# Minibinder variants against a Caulobacteraceae LuxR family regulator

The target is a LuxR family transcriptional regulator from Caulobacteraceae.

Target sequence: MRWKVLIVDDHPLVAEMLETAIRDAYAHLDVGRVASASEAETYALRHGAEIKVVLLDLMLPDAEGFSALLRLQQILPAAAIAILSARTDAHSISMARAFGVRGYLSKAMAVETLVNAVGALMRGETLFPEQADPIDRHAAEVHRRVISLSPAQLRVLRAVADGKLNKQIAAEMDLTEGTVKQHVSAIFKKLGVNNRSQAILAAGPLLGKEGLAH

Starting binder: PSAGETIRNIKSFLRYFDEQPAGPRAKRIYKAIARRRLAEVQAEPGNAAEIQRELDELARAFARLIPQ

This is the structural model for those sequences.
């Protein structure tokens, strides 16, 4: 069995450069490339425990916020997932740390540095810039509760965080309104919240496009 | 940008990559990608404009590796 590195990035040249660099440095690793959150999910379900490292760009055409991260964490609980981003502000890095990533890598890094980062992640090291903000304990707690949701529950929660009504969610997911209510009730219980407004406040920064108020 | 122009530009970048003070791994990687694009445009000349855009992007990424 050969260990796999999965690259999730919709920029074709960036993904090809990373794949080429990793294969040049680590000839015994398999490298996968996907350009969307849905493709990443399919790849992760197919290759499972063989995937040791994931390099994840959060700017994907079919995902909002950290939803792709959460889904991959559910499918690949043992994989080291690192964010690959053009954004390097301290808040973004602190939020990513709170959400359980193993590293935060700048797309502006030299190819040699990115290659070395993959090796470090393969060895179980964590890779964060030294001057990150303190870990947001509230965000970390929300992440811990959200990661326990089923895939169906996570899709419903994302729709709730986007401000959609149960009727809209039912139509989008081809479910009855009653079934959506059952999902919403179960989600609130797992999150430890009592109502929709509390759920939006808790999950919005993690899953939503923009922060939602009431 | 014709296929002929794009082919000439790729060959020029292959020489350029060799001449710069970049590490040998970086040169290998960038040359490998450029050679794949050369093969692609030779096989399908209609892709020349897209390949030229990617070549320009590749050159910009490489330039960030060069000291000063």

All structures and effects reported here are computed predictions, not measurements.

## Helix 2, the preceding loop and nearby helix 3 positions

Step 1 makes the change G23S in the binder loop before helix 2, and the predicted effect is positive. Glycine has no stable contact with the target, whereas serine forms a hydrogen bond to target E112. That bond may help, as may the lower flexibility of a loop without glycine. This variant becomes the template, the running best on which changes are made and judged.

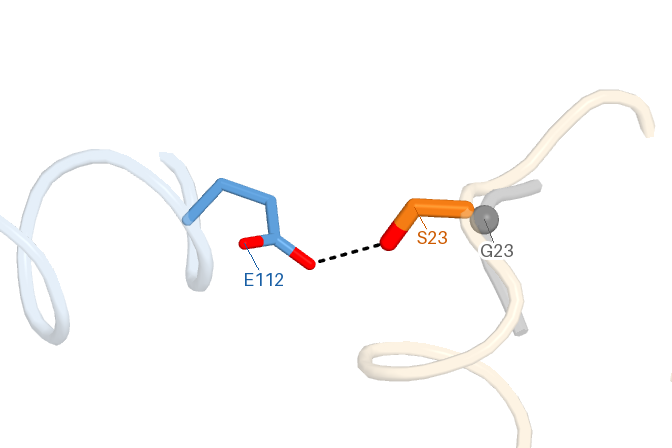
G23S beside target E112, with the old side chain in gray, the new one in orange and the target in blue. Each close-up shows one of several predicted models, with close polar atoms joined by dashes; the text goes by what most predictions agree on, which may be fewer bonds.

Step 2 combines I33R in helix 2 with L65M in helix 3. The pair comes out far behind in the prediction and is dropped. In the template, I33 rests against target E16 and M17, while L65 only grazes target M109, A110 and V111. The variant cannot be placed reliably, so its contacts are unknown. A charged group may suit the surface at target M17 poorly, but the two changes cannot be separated here.

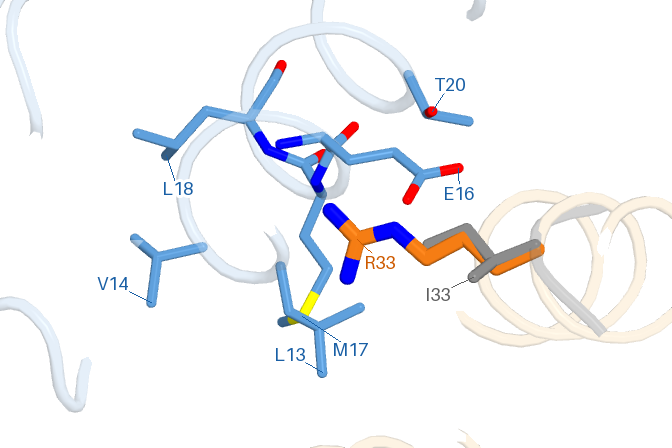
I33R laid onto the template's pose, with target L13, V14, E16, M17, L18 and T20.

Step 3, R28N in helix 2, is strongly disfavored by the calculation. R28 forms a salt bridge with target D24, and the variant has no dependable binding pose. Asparagine is neutral and much shorter, so it probably cannot replace either the charge or the reach of arginine. R28 stays.

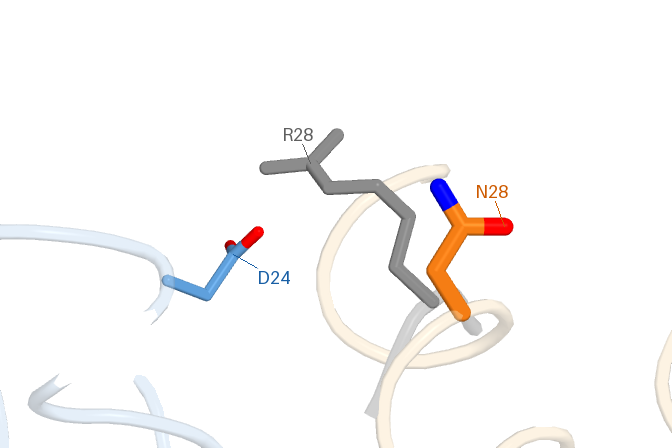
R28N with target D24.

Step 4 returns to the loop with S23E, and predicted affinity is lower. The serine's hydrogen bond to target E112 disappears, and glutamate finds no lasting contact in its place. Repulsion between the two carboxylates is a likely reason. The template keeps S23.

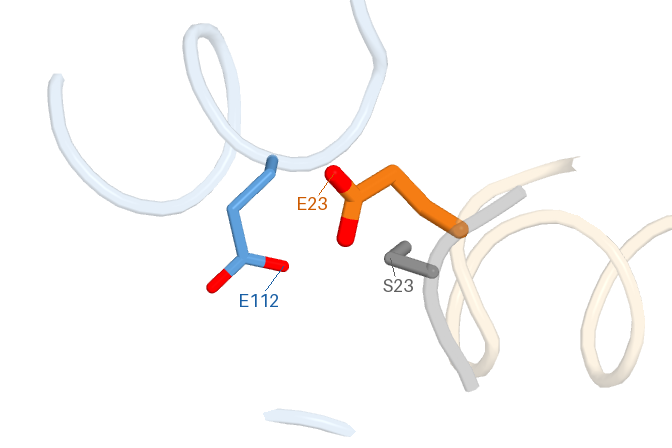
S23E near target E112.

In step 5, R37V in helix 2 accompanies L58I in helix 3, with a large negative predicted effect. R37 ordinarily makes a salt bridge to target E16, and L58 lies against target L13. No trustworthy pose emerges for the variant. Valine removes a charge, and both new residues branch close to the backbone, which helices tend to tolerate less well. Either change could be responsible, and neither is kept.

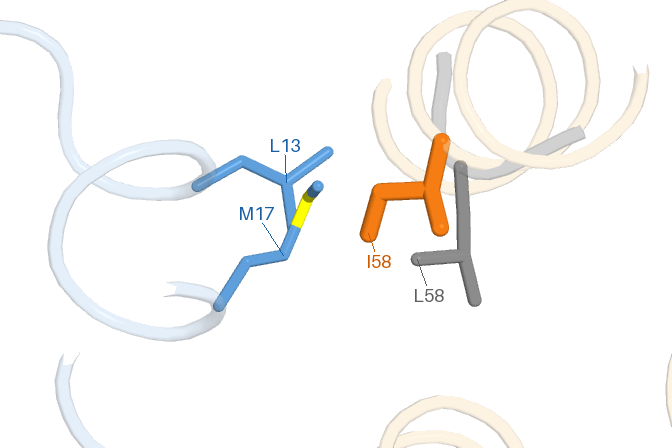
L58I superposed on the template's pose, with target L13 and M17.

Step 6 makes two changes in helix 2, R25K and Y30L. Predicted affinity is much lower, so the template stands. R25 bridges target D24 and E112 and also touches target A25, V111 and V115, while Y30 sits against target M17. The variant's placement is too uncertain to describe. Lysine keeps the charge but lacks the broad guanidinium group that can engage two acids, and leucine lacks the aromatic ring. Shape may therefore matter at one or both positions.

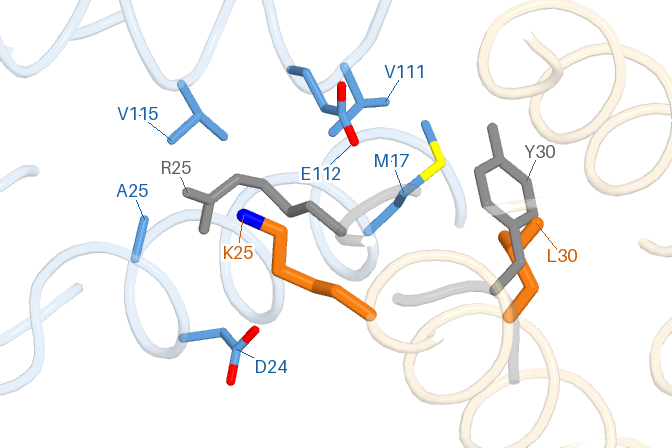
R25K and Y30L with target M17, D24, A25, V111, E112 and V115.

## The surface around target L13, E16 and M17

Step 7 tries I33E alone, which falls far behind in the prediction and is set aside. Isoleucine covers target M17 and the side of E16, whereas the glutamate variant yields no reliable complex. A carboxylate here would presumably be costly twice over, losing water against the methionine and sitting next to another acid.

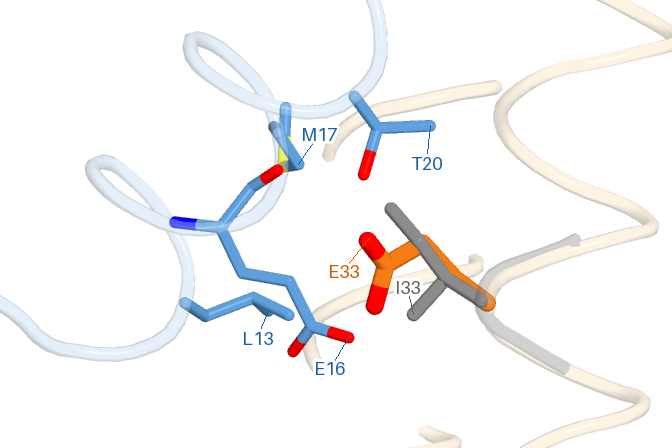
I33E laid onto the template's pose, with target L13, E16, M17 and T20.

Step 8 is E57H in helix 3, and the calculation strongly disfavors it. E57 makes a hydrogen bond to target H11 and lays its side chain against target L13. Histidine loses the bond and only brushes L13. The missing bond need not be the cause, since a rigid, polar ring may simply fit poorly against the leucine. E57 is retained.

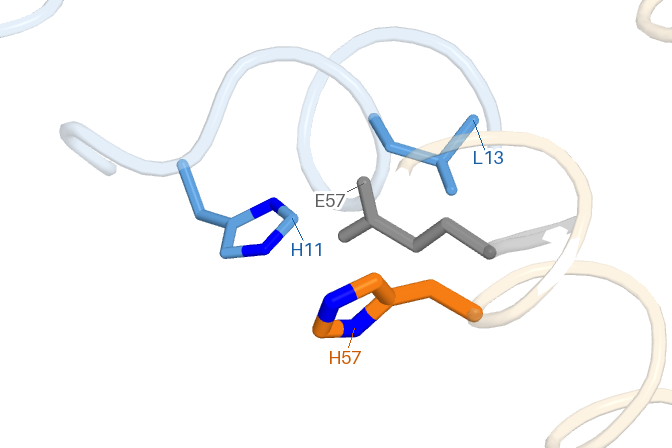
E57H with target H11 and L13.

For I33K, in step 9, the predicted effect is strongly negative. The isoleucine's packing against target E16 and M17 again gives way to an uncertain pose, and I33 stays. Lysine could in principle pair with target E16, yet both charge signs now fare badly as single changes. This suggests that position 33 needs a nonpolar side chain over target M17.

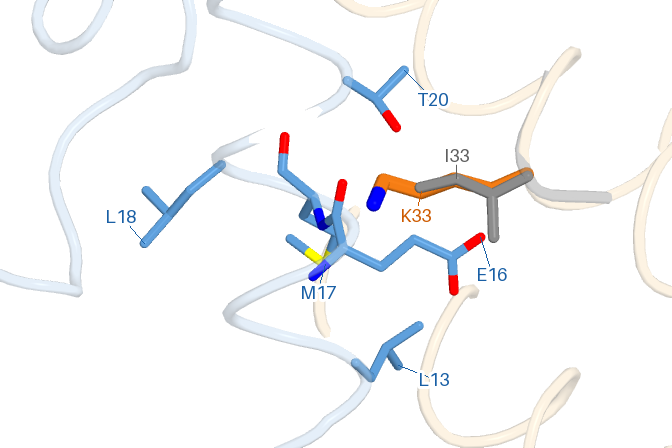
I33K superposed on the template's pose, with target L13, E16, M17, L18 and T20.

Step 10 introduces R37I, and predicted affinity is far lower. Isoleucine cannot reproduce the arginine's salt bridge to target E16, and the variant has no well-defined position on the target. The template keeps R37. Because L58 is untouched this time, the result suggests that losing the arginine could be enough to explain step 5, although it does not show that L58I is harmless.

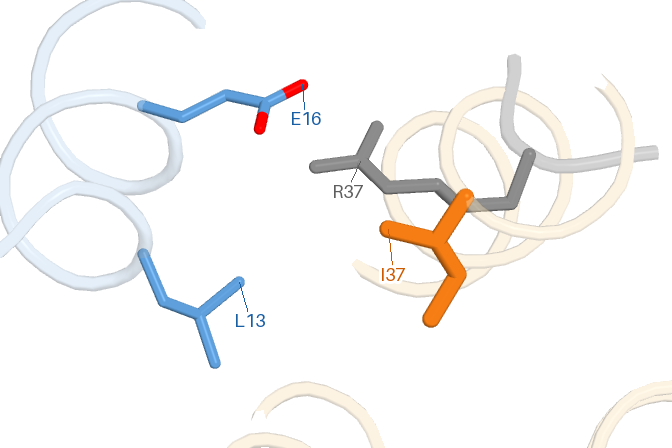
R37I with target L13 and E16.

Step 11 makes A61M in helix 3, which comes out far ahead in the prediction. Alanine touches only target M17, while methionine reaches target L13 and V14 as well. The long, flexible, nonpolar side chain probably fills space over this hydrophobic patch that a methyl group leaves open. The gain comes despite two losses elsewhere: the bond from binder S23 to target E112, and the contact of binder I29 with target V111. M61 joins S23 in the template.

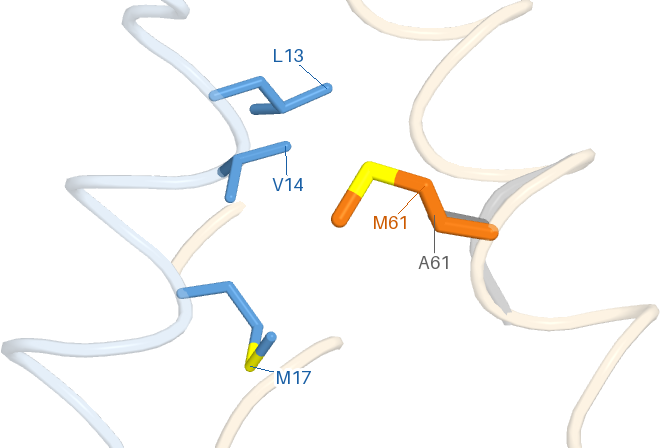
A61M with target L13, V14 and M17.

Step 12, R36H in helix 2, is heavily disfavored by the calculation and is not carried forward. R36 makes both a salt bridge to target E16 and a hydrogen bond to target T20. With histidine, the complex cannot be modelled with confidence. Being shorter and mostly uncharged at neutral pH, histidine is unlikely to serve both partners.

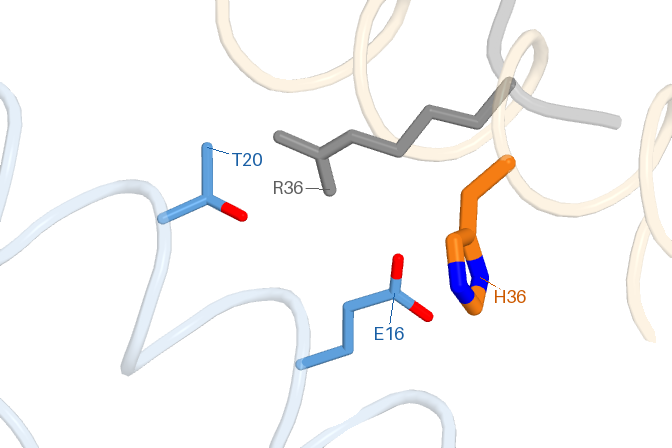
R36H with target E16 and T20.

## Around target D24 and V111

Step 13 pairs I29V in helix 2 with L65D in helix 3, and predicted affinity is higher. V29 touches target T20 and A21, just as isoleucine does. Where L65 merely skims target M109, A110 and V111, D65 settles against A110 and V111 and accepts a hydrogen bond from the V111 backbone. Elsewhere, binder S23 regains its bond to target E112 and presses against that residue, and binder R25 adds packing with target D24.

The backbone bond is a plausible source of the gain, since a short polar side chain suits an exposed amide. Neither change is tested alone, however, so the credit belongs to the pair. Both enter the template.

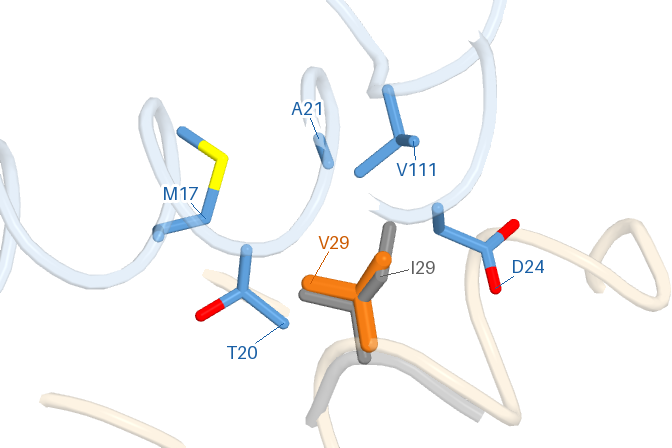
I29V with target M17, T20, A21, D24 and V111.

Step 14 puts R28P into helix 2. The predicted effect is large and negative, and R28 remains. Proline makes no persistent target contact, so the salt bridge to target D24 is gone. Binder S23 also loses its hold on target E112, and binder R25 its packing with D24, although binder Y30 gains a contact with target V111. Proline may distort the helix, but the similar result with asparagine points to the lost salt bridge as a shared cause.

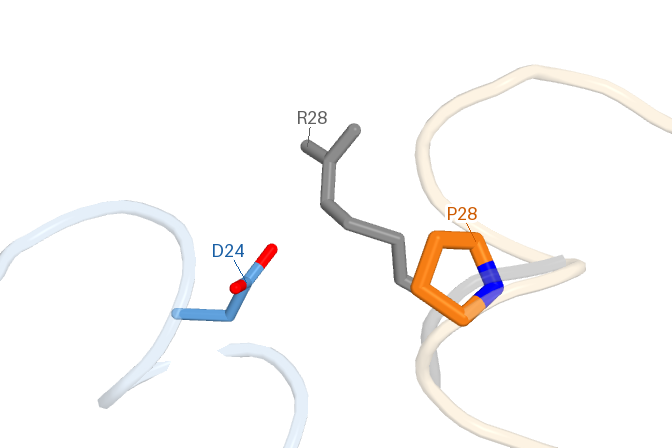
R28P with target D24.

## Helix 3 and the loop, near target H11 and E112

Step 15 changes two neighbors in helix 3, E57N and L58K, and the variant comes out behind in the prediction. Both positions still touch target L13. N57 lacks the hydrogen bond to target H11, while K58 adds a salt bridge to target E16. That new bridge may be worth little because binder R36 and R37 already engage E16, and the more polar pair may cover L13 less well. The individual effects are unresolved, and the template is unchanged.

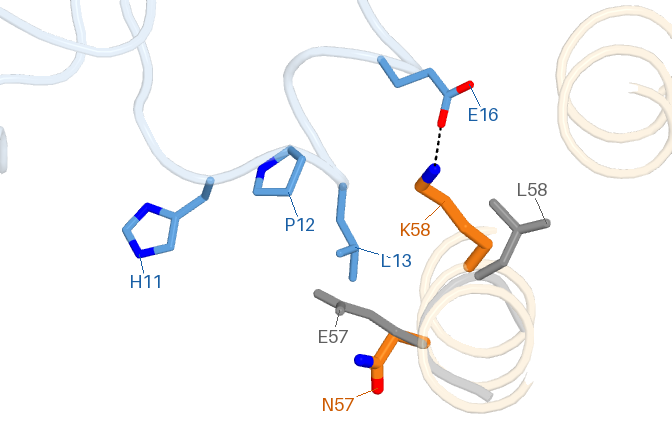
L58K and E57N with target H11, P12, L13 and E16.

Step 16, D65N, leaves predicted affinity about the same. Like aspartate, asparagine lies against target A110 and V111 and bonds to the V111 backbone. The position therefore seems to use a short side chain with an accepting oxygen, and the negative charge appears dispensable. The template keeps D65.

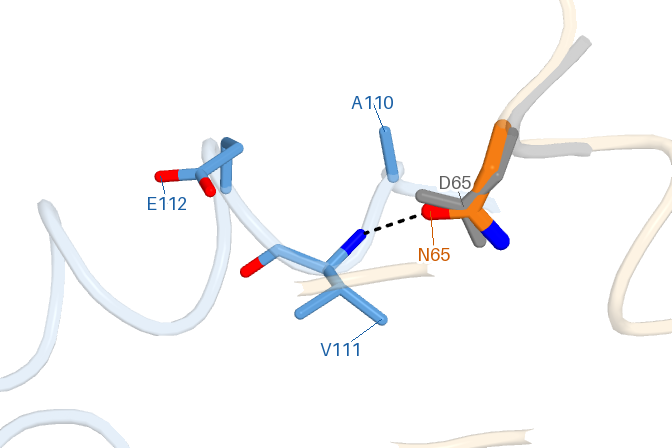
D65N with target A110, V111 and E112.

With E57L in step 17, the predicted effect is neutral, and E57 stays. Leucine preserves the contact with target L13 but cannot form the hydrogen bond to target H11. Either that bond contributes little or better nonpolar packing offsets its loss. This fits the idea that histidine suffers in step 8 from its poor contact with L13, although that comparison uses an earlier template.

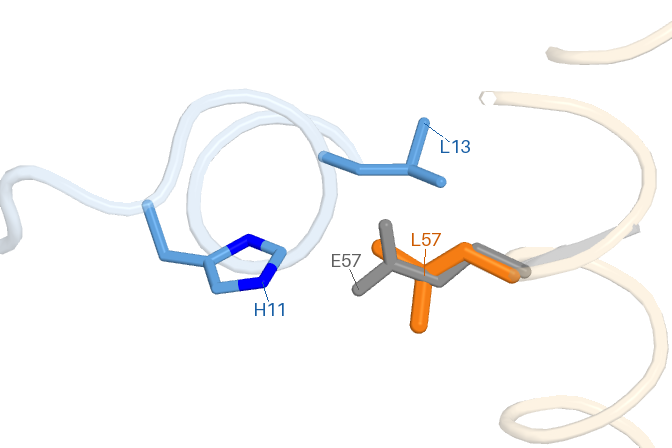
E57L with target H11 and L13.

Step 18 combines S23N in the loop with E54R in helix 3, and the result is about level with the template in the prediction. N23 has only a glancing contact with target E112, in place of the serine's bond and packing. Position 54 hardly reaches target L13 with either side chain. Elsewhere, binder Y30 gains contact with target V111 and binder R25 loses its packing with target D24. The serine's bond appears nonessential here, though the two changes could offset each other. Neither is adopted.

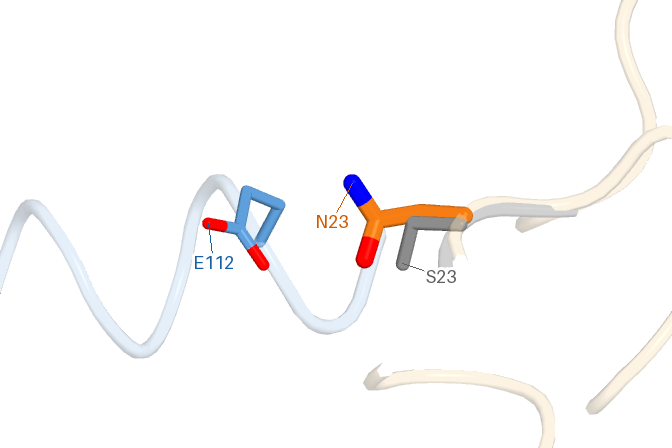
S23N beside target E112.

## The whole interface

The best design in the series is the template from step 13, carrying G23S, I29V, A61M and L65D. It comes out far ahead of the starting binder in the prediction, and its interface is modelled with confidence.

Final binder: PSAGETIRNIKSFLRYFDEQPASPRAKRVYKAIARRRLAEVQAEPGNAAEIQRELDELARMFARDIPQ

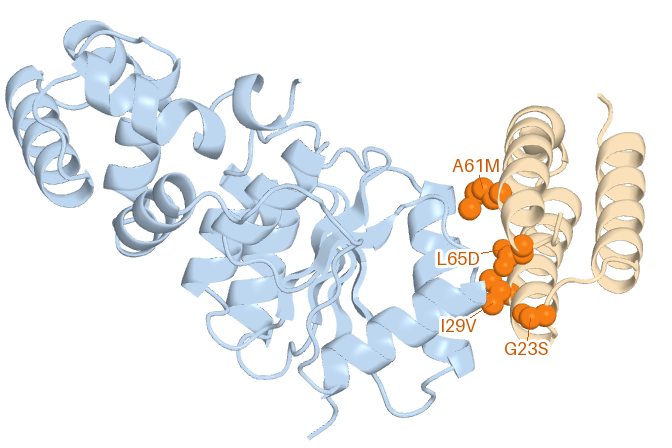
The final complex, with the target in pale blue, the binder in pale orange and the side chains that differ from the start as orange spheres.

The predictions favor nonpolar cover for the target patch formed by L13, V14 and M17. Methionine at binder position 61 spans all three and gives the only large gain from a single change. Isoleucine at 33 is strongly preferred to a residue of either charge. Binder Y30 and L58 also lie on this patch, though they are changed only alongside other residues. At 57, contact with target L13 seems to matter more than the bond to target H11, and glutamate and leucine both serve.

Around that patch, the calculation favors arginines facing the target's acids: binder R28 at target D24, and binder R36 and R37 at target E16. Binder R25 spans target D24 and E112 and may be similarly important, but its evidence comes from a paired change. Small polar residues suit the stretch from target A110 to E112, with serine at binder position 23 and aspartate or asparagine at 65, the latter two tested with valine at 29.

The predictions argue against charge at binder position 33, glutamate at 23, histidine at 57, proline at 28, and shorter, uncharged replacements for the arginines at 28, 36 and 37.